# Substitutions in a nanobody against a *Tetrasphaera japonica* stress-response A/B barrel domain-containing protein

Target sequence: MPDPGGHEPKPTRSLTHSTADGRKDTIMAIQQVTLSWLKEPDNEDHIRRLTEAAEKLKEIPGVCEVSIHPCARLGRPSQDETFHSALVVRFESAEAARAYGPHPLHVRAAELSQELTTQVRSYSYEL

Starting nanobody (VHH) sequence: QVQLQESGGGLVQAGGSLRLSCAASGTLFNVDFTGWYRQAPGKEREFVAAIDHRDRLFYADSVKGRFTISRDNAKNTVYLQMNSLKPEDTAVYYCAVRLYDVAEPLPKVYWGQGTQVTVSS

Modelled complex:
Amino acid sequence: MPDPGGHEPKPTRSLTHSTADGRKDTIMAIQQVTLSWLKEPDNEDHIRRLTEAAEKLKEIPGVCEVSIHPCARLGRPSQDETFHSALVVRFESAEAARAYGPHPLHVRAAELSQELTTQVRSYSYEL
Amino acid sequence: QVQLQESGGGLVQAGGSLRLSCAASGTLFNVDFTGWYRQAPGKEREFVAAIDHRDRLFYADSVKGRFTISRDNAKNTVYLQMNSLKPEDTAVYYCAVRLYDVAEPLPKVYWGQGTQVTVSS
């Protein structure tokens, strides 16, 4: 069976080239990881509702990929394994990442997070 | 606690103008954005406009060129100037603010109670 080729490789910032003449054309993709601590970690309905809201984030202009994952509990003492899920969002640009905040699908997800979690930590970085 | 109060709604003829105000009271730490949203009966809430902590402006395509969001920090108030109003702009308009604080590990969205805008043809 051929490999399922369903994932687009993420562009990286370092793929831009500075030519010998010094010209740069850089499109800086942004990735955001949001770690969540759930009020009721075993509540399957809460997990389903968060997952459904996360999946709708792909409809927001400039959002390239969205996924949500449970914490991998590897038993490594240097890792914080207290969070319950990680939401990963890739944006085509910093401008797209900024416009994402007030978008109603994100606001709806944020409201649901406010209802169902005790803590979130969010990090955005360049790709 | 943050409390938001919208005002400035009302009945206006198509082509007219209204200015909505969102006055905030209470403790405002680390505002991410203040936004305007609207909801017509039987429809989902939709985004209208937002202004973030660095005065970046965001507009829905349906209102660009007609609506302007602005902020008066002295009055702790965000405005929505609505020009060239159309019957499809009829809705309850809500403001929302999203706050965060490093010491409070959960960002929160606060909503006003809404102000009715009705645009007659």

The site on this barrel protein runs from a largely helical stretch, Arg98 to Gln114, into a strand bearing Thr118, Gln119 and Val120. In the starting design, binder Phe33, Tyr37, Phe47, Ala50 and Phe58 surround target Pro102, binder Trp111 meets target Val107 and Glu111, and CDR3 lies along the strand. Numbering is sequential along each chain and follows no antibody scheme.

All structures and binding outcomes are predictions, untested by experiment. Each trial modifies the incumbent, the best design so far, and substitutions carry forward only where stated.

## Trial 1: phenylalanine 33 to lysine

Phe33 in CDR1 rests against target Gly101, Pro102 and Val107. The binder with lysine here is predicted to be a far weaker hit than the incumbent. No reliable pose emerges, but burying a charge against this nonpolar patch is probably costly.

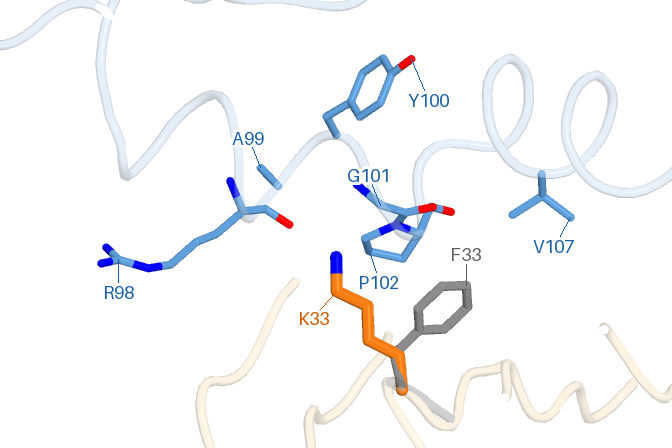
Phenylalanine 33 to lysine, overlaid on the earlier pose, with the old side chain gray, the new one orange and target residues, including Gly101, Pro102 and Val107, blue. Dashes in these pictures mark polar contacts in a single prediction; some don't hold up in repeat predictions, and the text doesn't count them.

## Trial 2: phenylalanine 58 to leucine and lysine 108 to tyrosine

Phe58 in CDR2 touches target Arg98, Ala99 and Pro102, while Lys108 in CDR3 touches target Gln114. Following both substitutions, the binder is expected to bind about as strongly as before. Leu58 reaches only Ala99, Tyr108 stays against Gln114, and binder Tyr37 loses target Val107. The lost packing appears either dispensable or offset by the tyrosine.

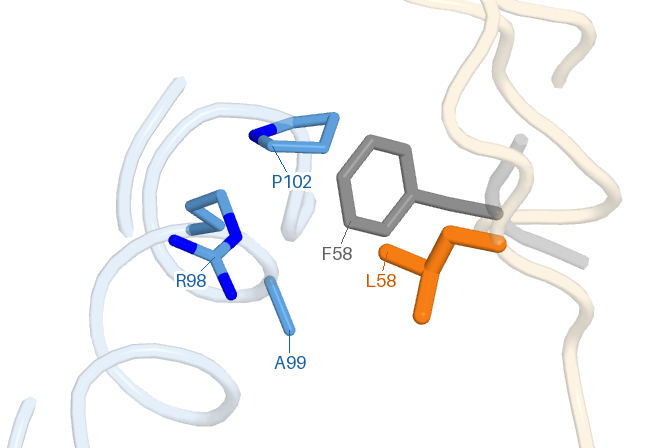
Phenylalanine 58 to leucine, with target Arg98, Ala99 and Pro102.

## Trial 3: valine 109 to glutamate

Glutamate replaces CDR3 Val109, whose backbone hydrogen-bonds to target Gln114. The predicted outcome for binding is a steep decline. The variant cannot be placed with confidence, though repulsion from nearby target Glu111 is a plausible cause.

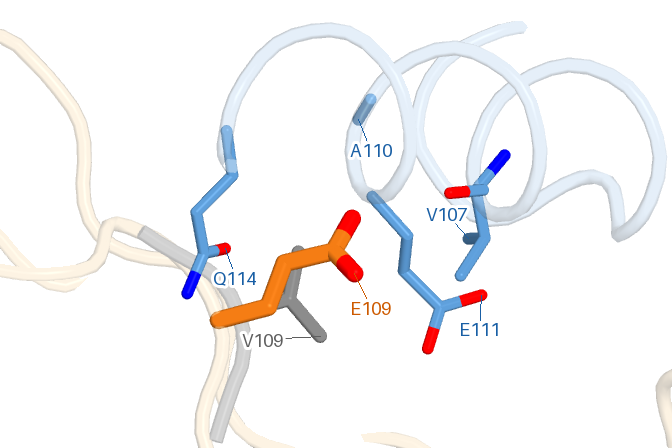
Valine 109 to glutamate, overlaid on the earlier pose, with target Val107, Ala110, Glu111 and Gln114.

## Trial 4: arginine 56 to valine and leucine 106 to glutamate

Arg56 in CDR2 lies against the like-charged target Arg98, and Leu106 in CDR3 contacts target Gln114, Thr118, Gln119 and Val120. Against the incumbent, the pair is predicted to lose on binding. Val56 makes no stable contact, and Glu106 only grazes target Thr117 through Val120. Lost packing may outweigh any relief of repulsion, although neither substitution is tested alone.

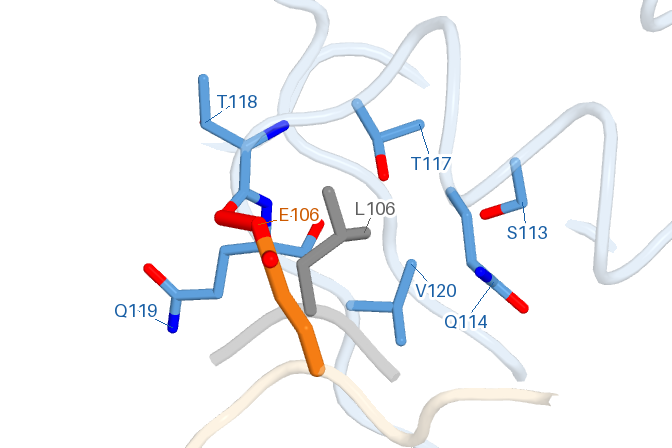
Leucine 106 to glutamate, with target Gln114 and Thr117 through Val120.

## Trial 5: arginine 98 to histidine

The binder's own Arg98, in CDR3, brushes target His106 and Ala110. The computed outcome of placing histidine here is a large gain in binding, and the variant becomes the incumbent.

His98 touches the same residues just as lightly, so local contacts do not explain the gain. Elsewhere, binder Tyr100 gains a hydrogen bond to the target Val120 backbone, and binder Val109 meets target Glu111. Binder Leu106 trades target Thr118 for Thr117, while binder Tyr37 leaves target Val107. A shorter, mostly neutral side chain may let CDR3 settle more favorably.

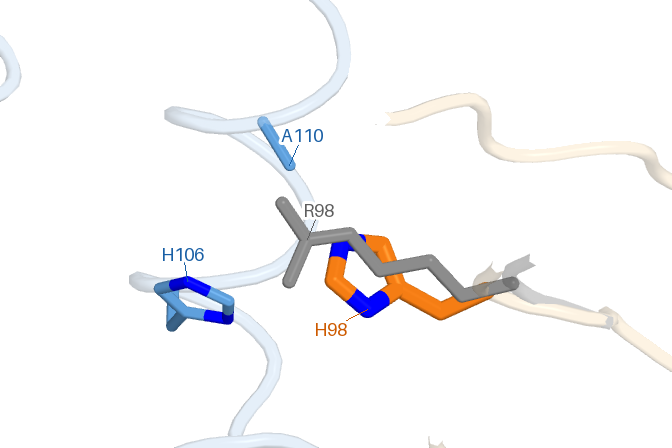
Arginine 98 to histidine, with target His106 and Ala110.

## Trial 6: lysine 108 to leucine

Binder Lys108 leans on target Gln114. With leucine here, the binder is a weaker predicted hit than the incumbent. Leu108 keeps that contact and binder Tyr37 gains target Pro104, but the hydrogen bond from binder Tyr100 disappears. The position may prefer a side chain with a polar tip.

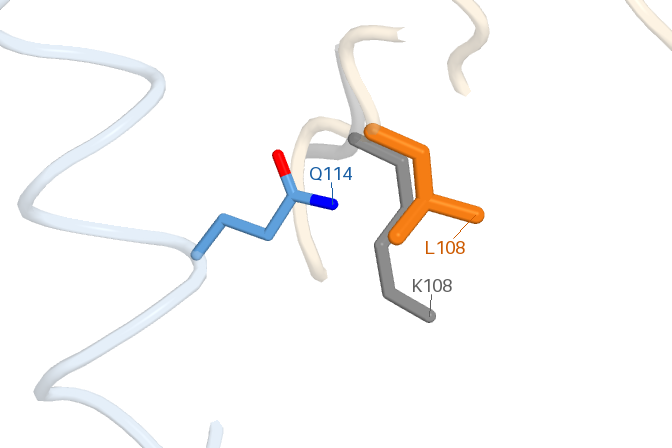
Lysine 108 to leucine, with target Gln114.

## Trial 7: phenylalanine 33 to leucine and proline 105 to glutamate

Binder Phe33 covers target Gly101, Pro102 and Val107. Pro105 in CDR3 touches target Gln119 and pairs backbone to backbone with target Val120. After both substitutions, modelled binding is about as strong as before.

Leu33 keeps Gly101 and Pro102 but loses Val107, which binder Tyr37 picks up. Glu105 preserves the proline's contacts and adds a hydrogen bond to Gln119. Leucine may be an adequate nonpolar cover, or the new bond may mask a cost.

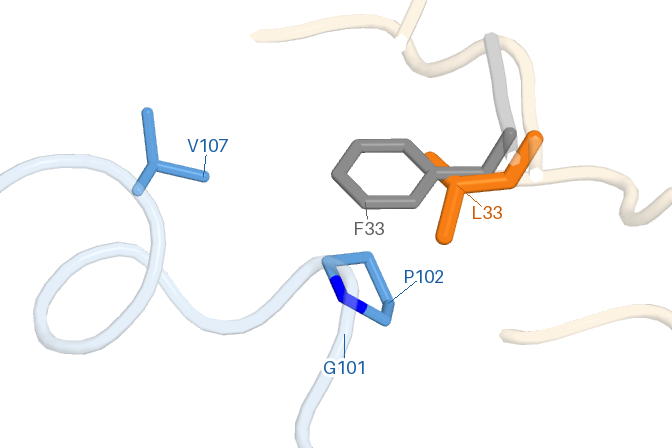
Phenylalanine 33 to leucine, with target Gly101, Pro102 and Val107.

## Trial 8: proline 105 to serine and lysine 108 to glutamine

Small or neutral polar residues replace binder Pro105, beside target Gln119 and Val120, and binder Lys108, beside target Gln114. The predicted outcome for binding is essentially no change. Ser105 retains the backbone pairing and Gln108 adds a hydrogen bond to Gln114, while binder Phe58 loses target Pro102. The added bond may gain little over bonding to water.

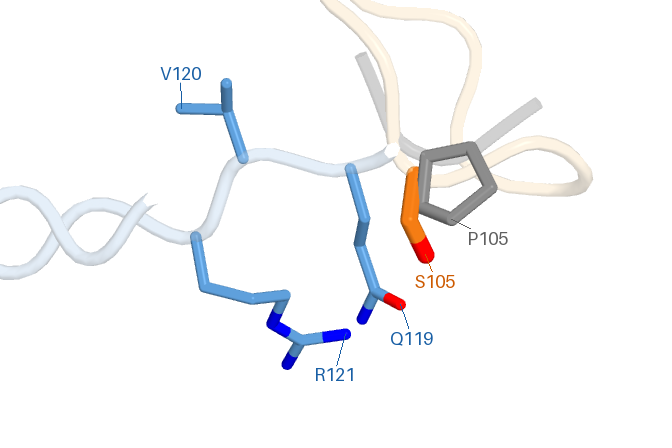
Proline 105 to serine, with target Gln119, Val120 and Arg121.

## Trial 9: phenylalanine 33 to isoleucine

Binder Phe33 again starts against target Gly101, Pro102 and Val107. Isoleucine is predicted to lose heavily to the incumbent on binding. Ile33 keeps Gly101 and Pro102, just as leucine does, so its direct contacts do not explain the difference. Branching near the backbone may disturb neighboring CDR3, where Tyr100 loses its hydrogen bond.

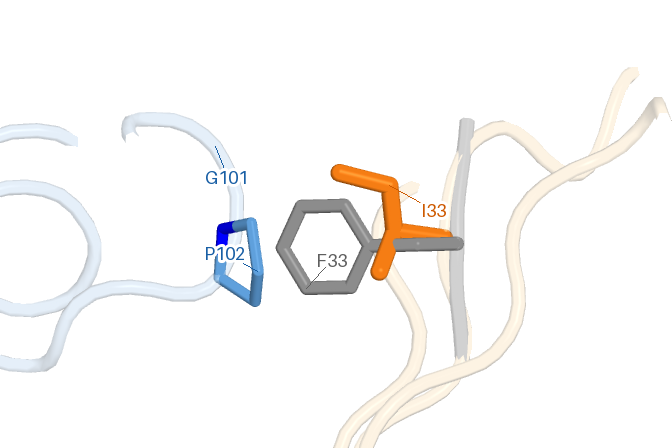
Phenylalanine 33 to isoleucine, with the old binder overlaid on the new pose beside target Gly101 and Pro102.

## Trial 10: proline 107 to glutamine

Pro107 in CDR3 sits against target Val120. The computed outcome of introducing glutamine is no real change in binding. Gln107 holds the same contact and binder Leu106 regains target Thr118, suggesting that the loop does not need proline's rigidity here.

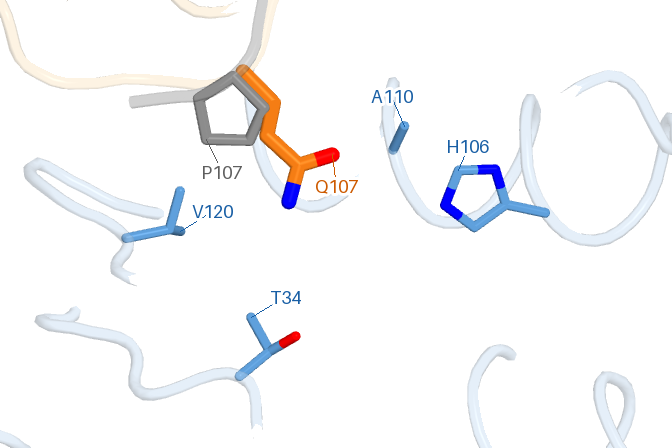
Proline 107 to glutamine, with target Thr34, His106, Ala110 and Val120.

## Trial 11: leucine 106 to phenylalanine and proline 107 to lysine

Binder Leu106 contacts target Thr117 and Gln119, and binder Pro107 contacts target Val120. The doubly substituted binder is predicted to be a far weaker hit than the incumbent. Phe106 packs only against target Thr118, and Lys107 merely skims the surface. Binder Tyr100 loses its hydrogen bond, and binder Lys108 leaves target Gln114. The two larger side chains may together unseat the loop.

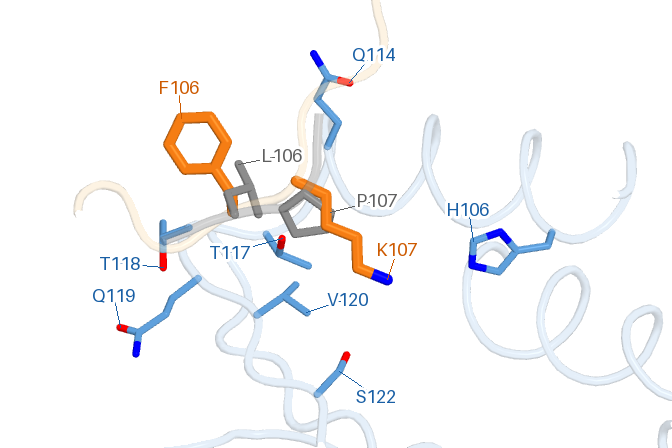
Leucine 106 to phenylalanine and proline 107 to lysine, with target Gln114, Thr117 through Val120, and Ser122.

## Trial 12: phenylalanine 58 to tyrosine and proline 105 to lysine

Binder Phe58 touches target Arg98, Ala99 and Pro102, while binder Pro105 lies along target Gln119 and Val120. Following these substitutions, the binder is expected to bind more strongly, and both carry forward.

Tyr58 keeps Arg98 and Ala99, and Lys105 keeps the proline's packing and backbone bond. Binder Leu106 gains target Thr118, while binder Phe33 loses target Val107. These small shifts offer no clear explanation, and neither substitution can be credited alone.

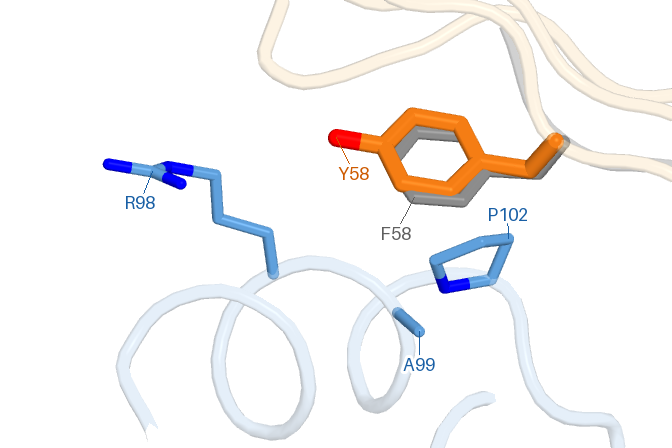
Phenylalanine 58 to tyrosine, with target Arg98, Ala99 and Pro102.

## Trial 13: leucine 106 to lysine

Lysine replaces binder Leu106, which now touches target Thr117, Thr118 and Gln119. The predicted outcome for binding is an improvement, giving a new incumbent.

Lys106 hydrogen-bonds to the backbones of target Gln114 and Thr117 and lies against Gln114, Gln119 and Val120. Its flexible stem probably packs much as leucine does, while its amine reaches carbonyls at the end of the helix. This appears to outweigh both the nearby positive charge of target Lys39 and the loss of binder Tyr100's hydrogen bond.

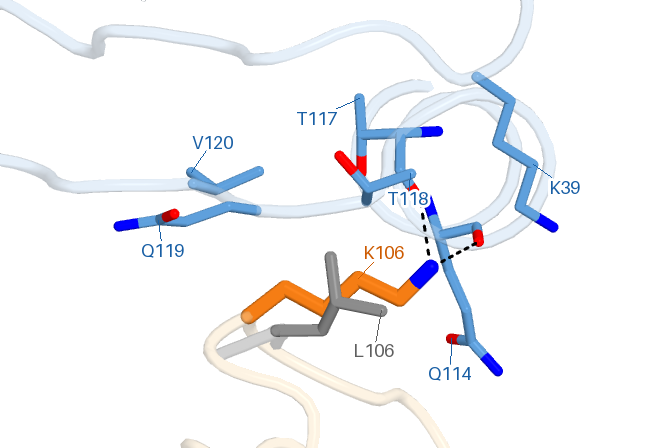
Leucine 106 to lysine, with target Lys39, Gln114 and Thr117 through Val120.

## Trial 14: aspartate 101 to serine

Asp101 in CDR3 has no lasting contact with the target. Against the incumbent, serine is predicted to tie on binding. Ser101 also stays clear of the target, which probably explains why removing the charge matters little.

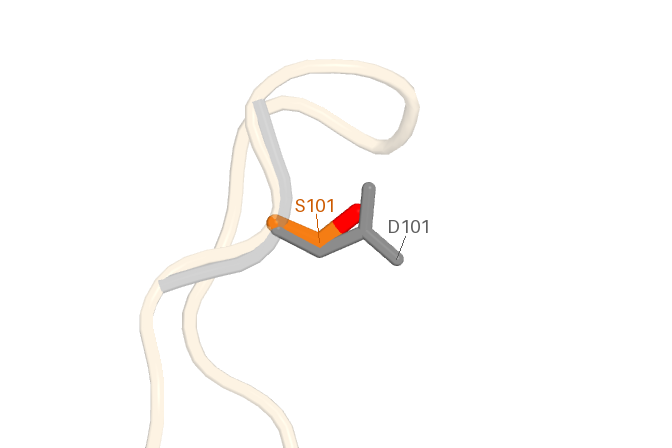
Aspartate 101 to serine, with no target residue close enough to draw.

## Trial 15: valine 109 to tryptophan

Binder Val109 touches target Glu111 and bonds through its backbone to target Gln114. The modelled outcome of introducing tryptophan is a loss of binding strength. Trp109 keeps the bond but lies against target Val107 and Ala110 instead, and binder Lys106 no longer packs against Gln114. The bulky ring may displace the loop.

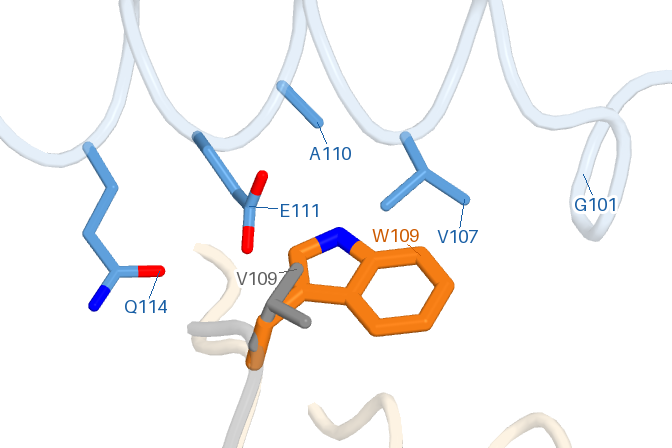
Valine 109 to tryptophan, with target Val107, Ala110, Glu111 and Gln114.

## The resulting design and what the target favors

The best design carries arginine 98 to histidine, phenylalanine 58 to tyrosine, proline 105 to lysine and leucine 106 to lysine. It is predicted to bind far better than the start, with a confidently modelled interface.

Final sequence: QVQLQESGGGLVQAGGSLRLSCAASGTLFNVDFTGWYRQAPGKEREFVAAIDHRDRLYYADSVKGRFTISRDNAKNTVYLQMNSLKPEDTAVYYCAVHLYDVAEKKPKVYWGQGTQVTVSS

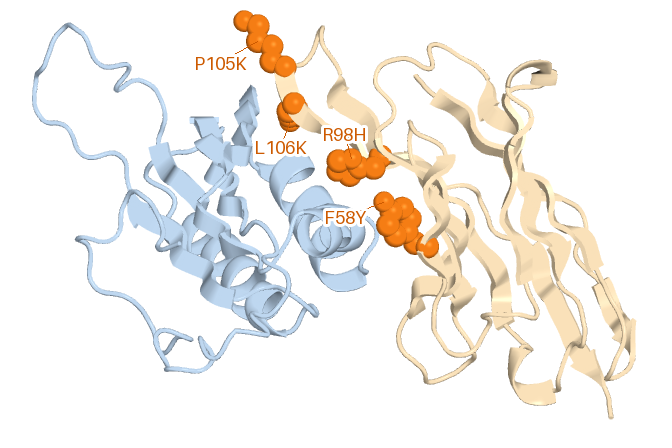
The final complex, with the target pale blue, the binder pale orange and side chains that differ from the start as orange spheres.

The predictions favor a binder that holds both ends of the site. At one end, binder Phe33, Tyr37, Phe47 and Ala50 form a largely aromatic cradle for target Pro102, flanked by binder Tyr58 on target Arg98 and Ala99 and by binder Trp111 on target Val107 and Glu111. At the other, the backbones of binder residues 105 and 109 hydrogen-bond to target Val120 and Gln114, respectively.

Within CDR3, the predictions favor histidine over arginine at 98, lysine at 106 to reach the target backbone, a polar-tipped residue at 108 and compact valine at 109. Position 105 accepts varied side chains, at least in paired substitutions, while 101 accepts serine and 107 glutamine. The residues to avoid are lysine or isoleucine at 33, leucine at 108, and glutamate or tryptophan at 109. Glutamate and phenylalanine at 106 are also suspect, although each is seen only alongside another substitution.